# Nanobody substitutions against a Pseudomonadota glutaredoxin

Target, glutaredoxin from Pseudomonadota: MAKTTIYTTRFCPYCLAAKALLRKKGVDFEEIDVSGDPEGRARMTQKAGGRHTVPQIFIAGTHVGGFDDLSAMDRAGKLDRLLTSEAGATP

Starting nanobody (both chains numbered sequentially): QVQLQESGGGLEQPGGSLRLSCATSGVTLSDYPIGWYRQAPGKQRELVATFLSEDYALYADFVEGRFTISRDNAKNTVYLQMNGLRPEDTAVYYCHAFPRDGYDYDEDPYWGQGTQVTVSS

Co-folded model of the target and the binder:
């Protein structure tokens, strides 16, 4: 599985939805909680091309975007391919 | 300024029903995700149900089809219809609003004061 990182805040509903989708795909993601962390929020924003909202999702170094973007990618059949494209199956 | 006021909690029997209300001001319901969390004594606050868009709602797995979130935009009110109540549903239920665009993204989400739901064992 490709490395997946999600930036969140504690009670963000879209963050919860994004994590739920990733869990259904069997993804073991890294969560970076930026609640009350302006420096962490700024670092996320820089990596996300100026997007300051949560969630922000990165898969195999690719900036997917937020929950709407992740969901759209899944509906288009692109998410499964991205999740497996870099490393293939782990033993 | 955002204000959230919950009501409708109370004591019920297992299998019973309650309807929670959250009166809102300072928000447009179509602009904010809005919904319900709960917190039982000694546990972390957890999602119950929330609107993510006008007609799309996310439910926690434990809801199992027993609860329905709804809203009346003319009254700026969000509801949680709770059916098939179980003792494990006993908790303080909080209305929650989260700014989608982070108008003030250094602030915590908005919470009401909570309404107690108690389901006898």
């Amino acid at each position: 599985m490709a490395k997946t990182t999600i930036y969140t805040t504690r009670f963000c509903p879209y963050c919860l939805a994004a994590k739920a989708l990733l869990r259904k795909k069997g993804v073991d993601f890294e969560e970076i909680d930026v609640s009350g962390d302006p420096e962490g929020r700024a670092r996320m924003t820089q990596k996300a091309g100026g997007r300051h909202t949560v969630p922000q999702i990165f898969i195999a170094g690719t900036h997917v975007g937020g929950f709407d973007d992740l969901s759209a990618m899944d509906r288009a059949g692109k998410l499964d391919r991205l999740l497996t494209s870099e490393a293939g199956a782990t033993p | 300024q955002v204000q959230l006021q919950e009501s409708g909690g109370g004591l019920e029997q297992p299998g019973g029903s309650l309807r929670l209300s959250c009166a809102t001001s300072g928000v447009t319901l179509s602009d904010y995700p809005i919904g319900w969390y709960r917190q039982a004594p000694g546990k972390q606050r957890e999602l119950v149900a929330t609107f993510l868009s006008e007609d799309y709602a996310l439910y926690a797995d434990f809801v199992e089809g027993r609860f329905t979130i709804s809203r009346d935009n003319a009254k700026n009110t969000v509801y949680l219809q709770m059916n098939g109540l179980r003792p494990e549903d006993t908790a303080v239920y909080y209305c929650h609003a989260f700014p989608r665009d982070g108008y003030d993204y250094d602030e915590d989400p908005y919470w009401g004061q909570g309404t107690q739901v108690t389901v006898s064992s």

All structures and binding changes described here were computed, and none was checked by experiment.

## Step 1: L58F

L58F ranked better than the starting design and became the template for further substitutions. In the binder's CDR2, leucine had rested against the target's helical residues L16 and A17. Phenylalanine kept both contacts and also reached A20, so the larger ring probably covered more of this nonpolar patch.

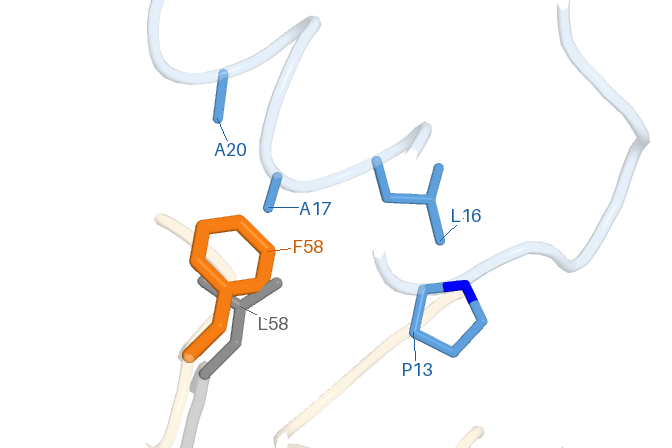
L58F beside target P13, L16, A17 and A20, with the old side chain in gray, the new one in orange and target residues in blue. The close-ups each come from a single predicted structure, whose polar contacts are dashed; the text counts only contacts that most of the models share.

## Step 2: L52M/F98A

The calculation disfavored L52M/F98A, and the template was kept. In CDR2, methionine preserved the leucine's contacts with target P13 and Y14, including a backbone hydrogen bond to Y14, but lost F67. In CDR3, alanine gave up the phenylalanine's contacts with target C12 and P13. The binder also moved, separating its Y37 and R45 from the target's F11. Reduced nonpolar packing was a likely cause, although the blame could not be divided between the substitutions.

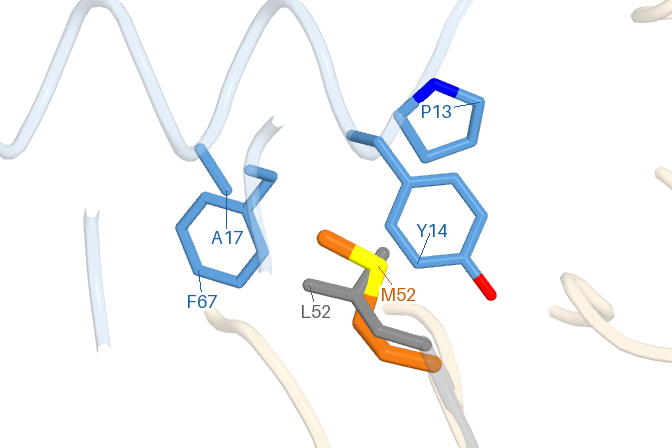
L52M with target P13, Y14, A17 and F67.

## Step 3: L52F/D106H

L52F/D106H ranked worse and was dropped. Phenylalanine at 52 still met target P13 and Y14 and added A17, but it lost F67 and the backbone hydrogen bond. Binder Y37 also left target L16. CDR3 position 106 made no lasting contact as either aspartate or histidine, which pointed to a poorer fit at 52 without proving it.

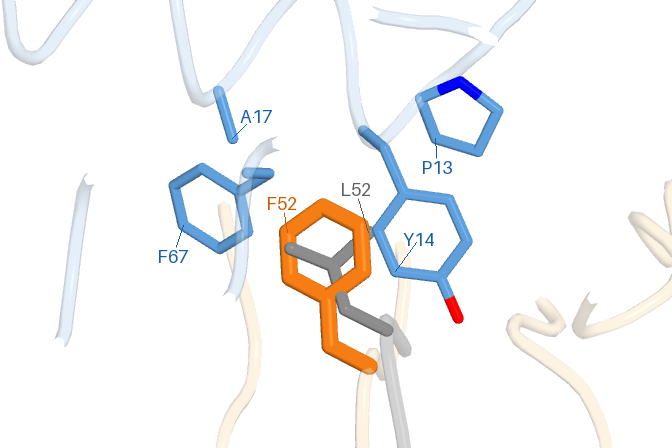
L52F with target P13, Y14, A17 and F67.

## Step 4: T50I

T50I was disfavored by the calculation and was not retained. This CDR2 threonine had only grazed the target's P13, whereas isoleucine sat firmly against it. The binder settled differently: its Y103 gained contacts with target C12 and V54, but its P33 lost Y14, and its L52 lost both P13 and the hydrogen bond to Y14. The extra bulk seemed to improve one contact at the expense of its neighbors.

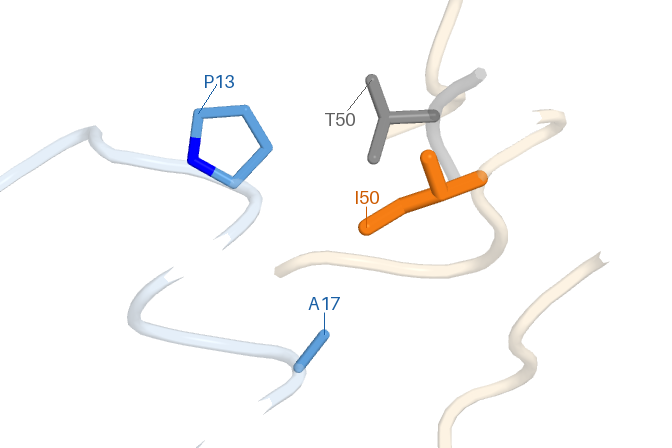
T50I with target P13 and A17.

## Step 5: Y103Q

Y103Q ranked level with the template, which remained in place. The CDR3 tyrosine had brushed target H52, and glutamine found no stable partner. Binder H96 also slipped off target P13. Neither contact appeared to matter much.

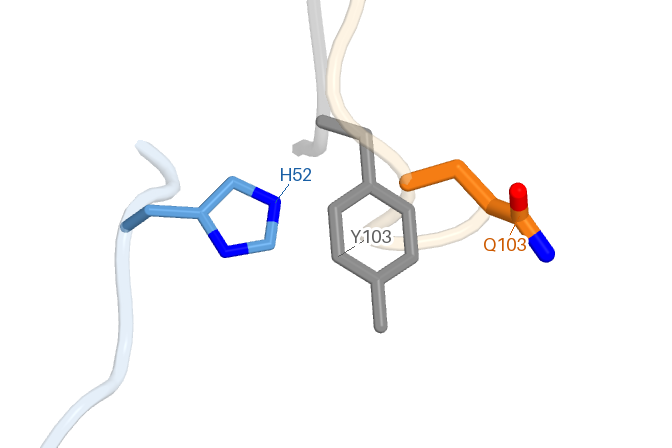
Y103Q near target H52, with the old binder superimposed on the new pose.

## Step 6: D101G/D106L

The calculation neither favored nor disfavored D101G/D106L, so the pair was set aside. In CDR3, aspartate 101 had lightly touched target H52 and T53, while glycine formed a backbone hydrogen bond to Y14. Leucine at 106 came just within reach of target R41.

As the binder repositioned, its P99 gained a backbone hydrogen bond to target Y14, and its Y103 met F11 and C12. Meanwhile binder P33, Y37 and H96 lost target Y14, L16 and P13, respectively. The gains and losses may have canceled.

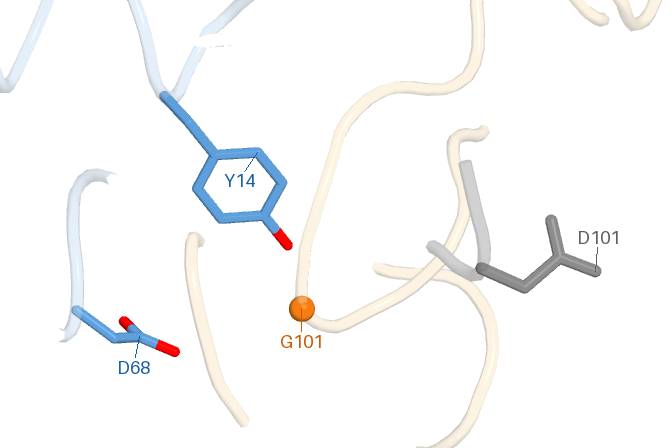
D101G with target Y14 and D68, the old binder overlaid on the new pose.

## Step 7: H96V

H96V ranked worse and was discarded. Histidine in CDR3 had lain against the target's P13, which the shorter valine did not reach. The binding orientation changed, with binder Y37 losing target L16 and binder F98 losing C12. Because the P13 contact had disappeared without penalty in steps 5 and 6, the histidine more plausibly mattered by supporting the surrounding interface.

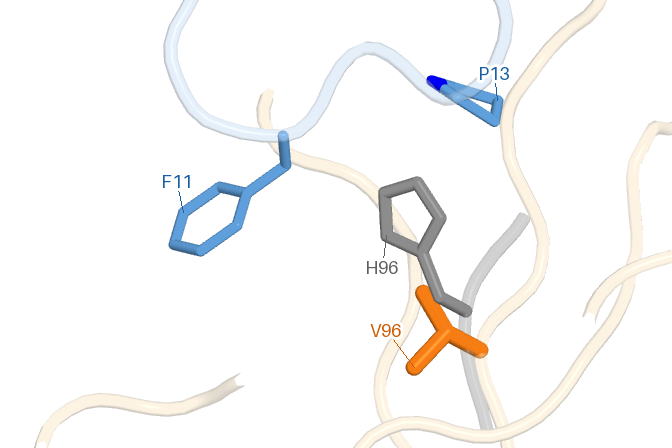
H96V with target F11 and P13.

## Step 8: D106K

D106K left the ranking essentially unchanged and was not adopted. Neither side chain engaged the target, and binder H96 again lost target P13. Tolerance of a charge reversal suggested that this CDR3 position contributed little.

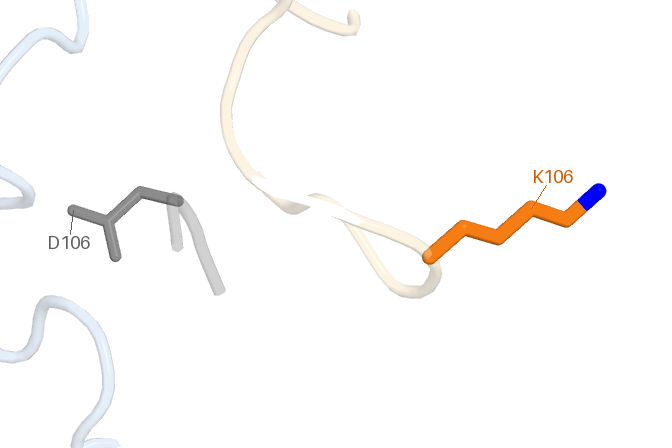
D106K, with the old binder superimposed on the new pose and no target residue near enough to draw.

## Step 9: Y56R/P109Q

Y56R/P109Q was favored by the calculation, and both substitutions entered the template. In CDR2, arginine preserved the tyrosine's contact with target F67 and added a salt bridge to D68, although it lay near the positively charged R75. Arginine can serve such a mixed surface because it carries a charged tip on a long hydrocarbon stem.

In CDR3, glutamine 109 skimmed target R10 and F11, where proline had made no persistent contact. Binder L52 gained target A17, and binder H96 exchanged P13 for F11. This step alone could not apportion the credit.

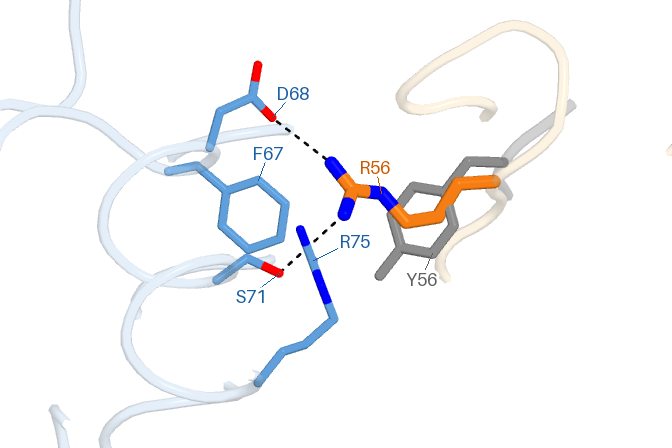
Y56R with target F67, D68, S71 and R75.

## Step 10: F98Y

With F98Y the ranking held steady, and phenylalanine stayed in the template. Both rings lay against target C12, P13 and Y14. The added hydroxyl brought no new partner, suggesting that the ring itself did the work.

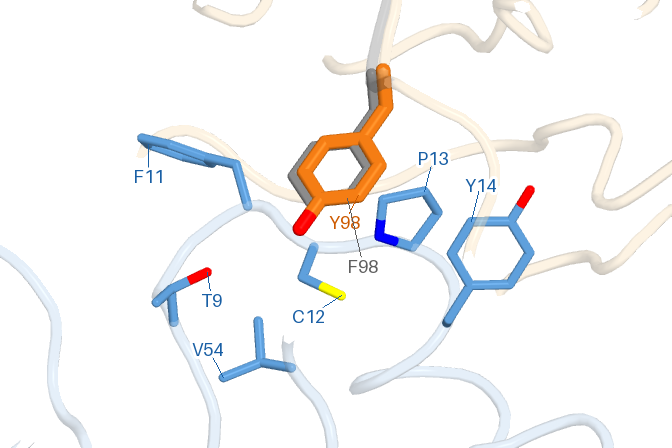
F98Y amid target T9, F11, C12, P13, Y14 and V54.

## Step 11: R56Y

The reversion R56Y ranked worse, so arginine remained. Tyrosine still touched target F67 but could not form the salt bridge to D68, and binder L52 lost target A17. Since Q109 was present in both designs, this comparison isolated a predicted benefit of arginine over tyrosine at 56.

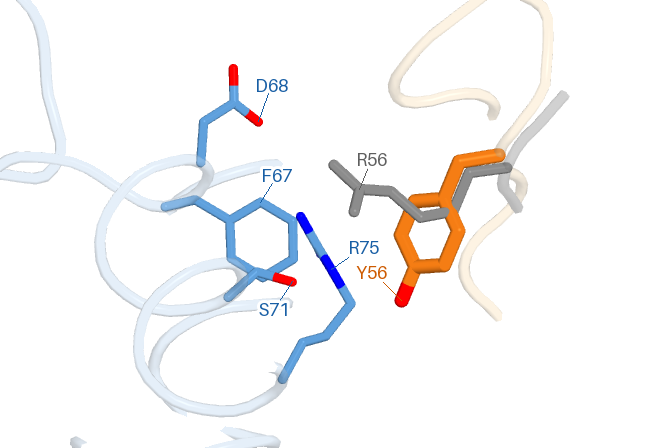
R56Y with target F67, D68, S71 and R75.

## Step 12: P33A

The calculation favored P33A, which was carried forward. In the template, this CDR1 proline had made only glancing contact with target Y14, whereas alanine nestled against it. Binder T50 loosened from target P13, but binder D101 gained contacts with Y14 and F67 and a hydrogen bond to the F67 backbone. Removing the rigid proline ring may have let CDR1 and CDR3 close more snugly around the target's tyrosine.

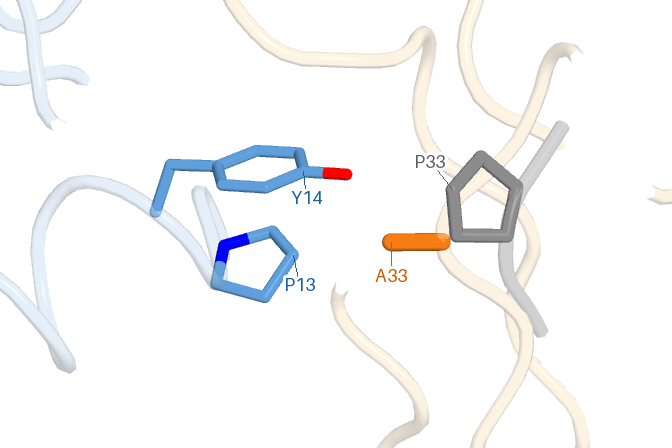
P33A with target P13 and Y14.

## Step 13: A33L/R100L

A33L/R100L ranked worse than the template and went no further. Leucine 33 touched target P13 as well as Y14, and binder T50 regained P13. CDR3 position 100 stayed at the fringe of target Y14 with either side chain. However, binder D101 lost Y14, and binder R56 lost target F67 and a hydrogen bond it had been making to S71. Crowding at 33 was plausible, but the effect of removing the arginine could not be separated from it.

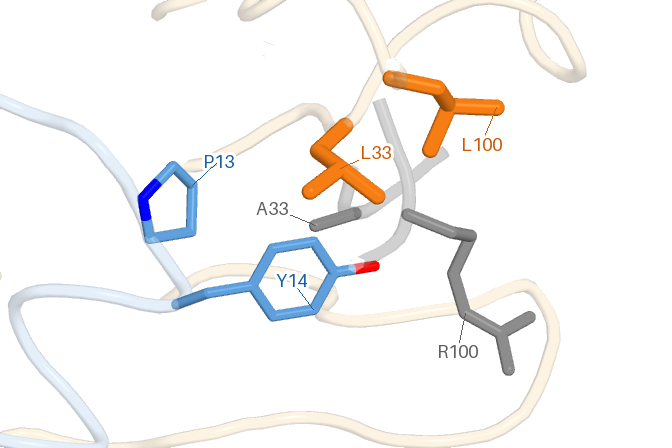
A33L/R100L with target P13 and Y14.

## Step 14: Y105E

Y105E was strongly disfavored and was rejected. The CDR3 tyrosine had grazed target H52 and T53, while glutamate made equally slight contact with T9 and R41. Binder D104 gained a salt bridge to target R41, but binder H96 lost F11, and binder D101 lost Y14 and its hydrogen bond to F67. Another negative charge in an already acidic loop may have drawn CDR3 out of its earlier arrangement.

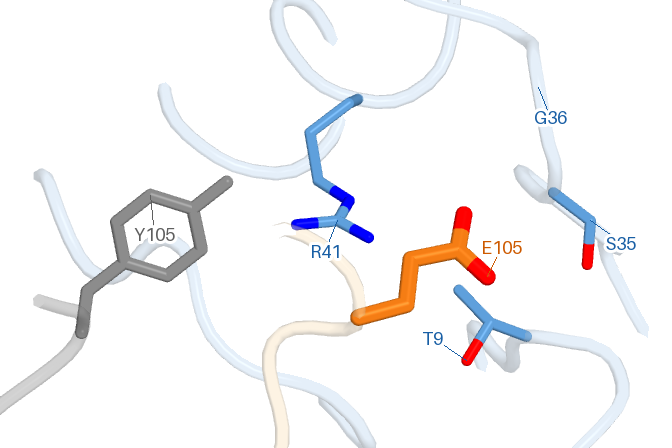
Y105E with target T9, S35, G36 and R41, the old binder overlaid on the new pose.

## Step 15: Y105R

For Y105R, the calculation showed no clear preference, and the template stood. Arginine gave up the faint contacts with target H52 and T53 and made no durable new ones. The tyrosine therefore appeared dispensable, implying that the preceding penalty came from introducing glutamate.

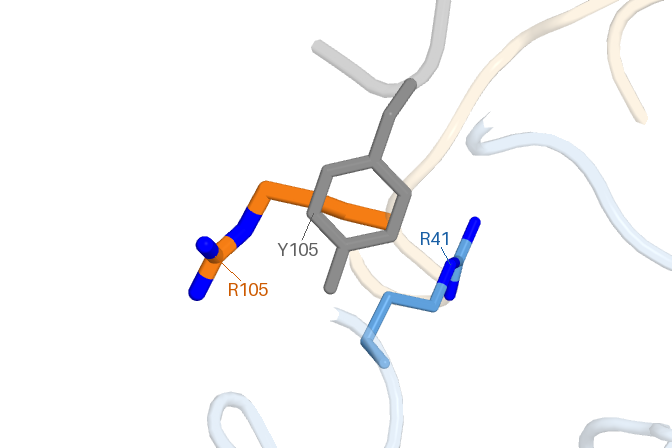
Y105R near target R41, with the old binder superimposed on the new pose.

## Step 16: R56K

R56K ranked about the same as the template and was not taken up. Lysine lost the contact with target F67 and the hydrogen bond to S71 while remaining near R75. Elsewhere, binder D104 gained a hydrogen bond to target H52. That bond may have compensated, or positive charge in the vicinity of target D68 may have mattered more than any particular contact, which would also fit the poorer result with tyrosine.

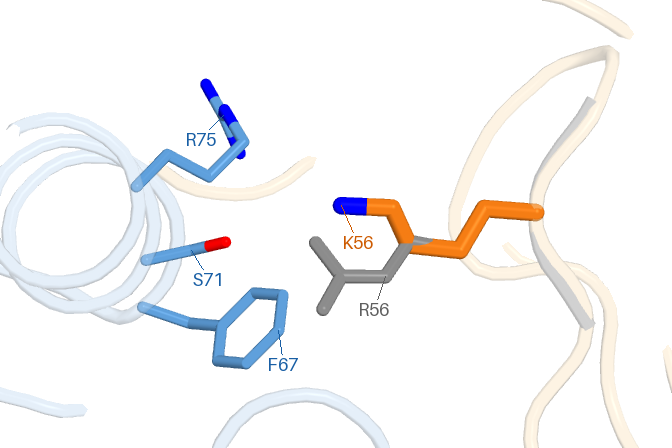
R56K with target F67, S71 and R75.

## Step 17: T50G

T50G ranked far worse, and threonine was retained. Glycine removed only a marginal contact with target P13, too little to explain the penalty directly. Yet binder D101 also lost target Y14 and F67, including the hydrogen bond. Together with the isoleucine result, this suggested that threonine had the right size and character to support the neighboring loops.

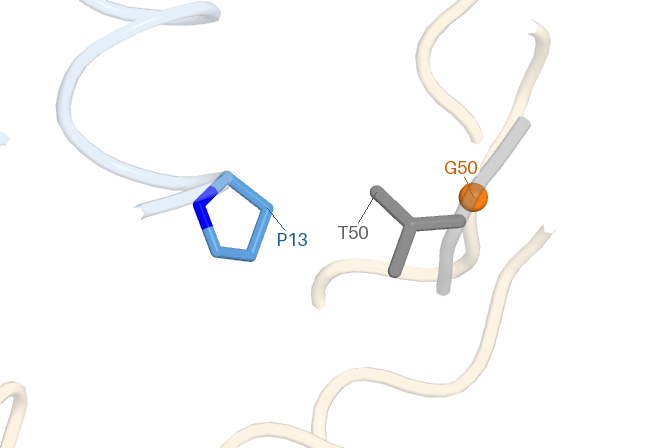
T50G with target P13.

## Step 18: A33F/Q109I

The calculation strongly disfavored A33F/Q109I, and neither substitution was kept. Despite its size, phenylalanine 33 made less contact with target Y14 than alanine had. Isoleucine 109 pressed more closely on target F11, but the binder was displaced: its R45 lost F11, and its L52 and R56 both lost F67. Crowding at 33 again fitted the result, although isoleucine could have contributed.

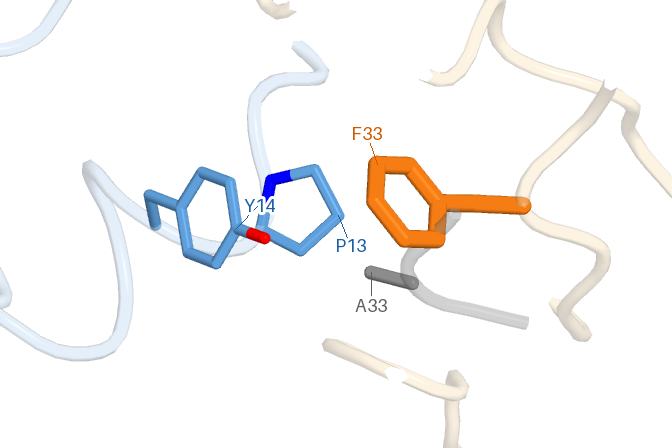
A33F with target P13 and Y14.

## Step 19: Y103F

Y103F ranked on a par with the template and was left out. Both rings only brushed the target's T53. As with glutamine earlier, this peripheral CDR3 position appeared tolerant of change.

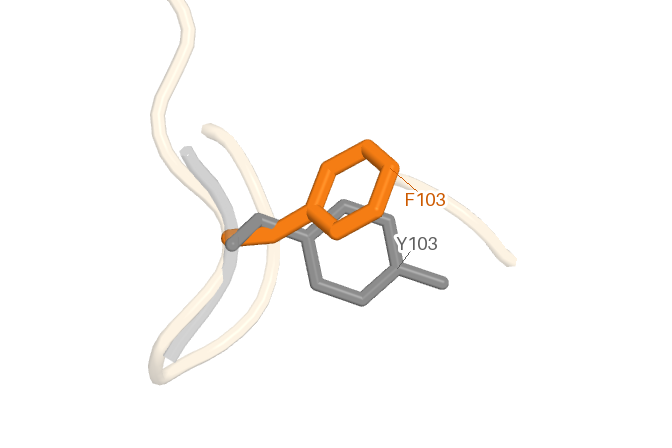
Y103F, with no target residue close enough to be shown.

## The resulting design

The best design carried P33A/Y56R/L58F/P109Q. It ranked far better than the starting nanobody, and its interface was predicted with confidence.

Final sequence: QVQLQESGGGLEQPGGSLRLSCATSGVTLSDYAIGWYRQAPGKQRELVATFLSEDRAFYADFVEGRFTISRDNAKNTVYLQMNGLRPEDTAVYYCHAFPRDGYDYDEDQYWGQGTQVTVSS

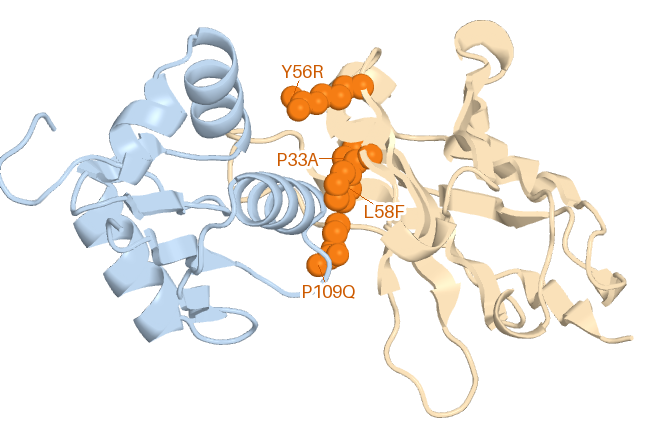
The final complex, with the target in pale blue, the binder in pale orange and side chains that differ from the start as orange spheres.

## What the predictions favor against this target

The modelled interface centered on the target's largely nonpolar stretch from F11 to A20. Binder framework residues Y37, R45 and W111 joined H96 around target F11, with Y37 hydrogen-bonded to its backbone, while binder L47 met target L16. Of these positions only 96 was varied, and histidine was preferred to valine.

The predictions favored phenylalanine at binder position 58 to cover target L16, A17 and A20, and accepted either phenylalanine or tyrosine at 98 over C12, P13 and Y14. They favored a small alanine at 33 against target Y14, threonine at 50, and arginine or lysine at 56, facing the target helix that carries F67, D68 and S71. Leucine at 52 bridged target P13, Y14, A17 and F67, although its alternatives were tested only in pairs.

Binder D101 hydrogen-bonded to the backbone of target F67 and D68, despite the nearby negative charge of D68. Its contacts weakened in several disfavored designs, but its replacement had been tolerated in a pair before those contacts formed. Positions 103 and 106 offered little to gain, and the contribution of Q109 remained unresolved.

The substitutions to avoid were glycine or isoleucine at 50, glutamate at 105 and, on the evidence of paired changes, bulky residues at 33 and alanine at 98. A new local contact was often outweighed when it unsettled the packing around the target's F11, Y14 and F67.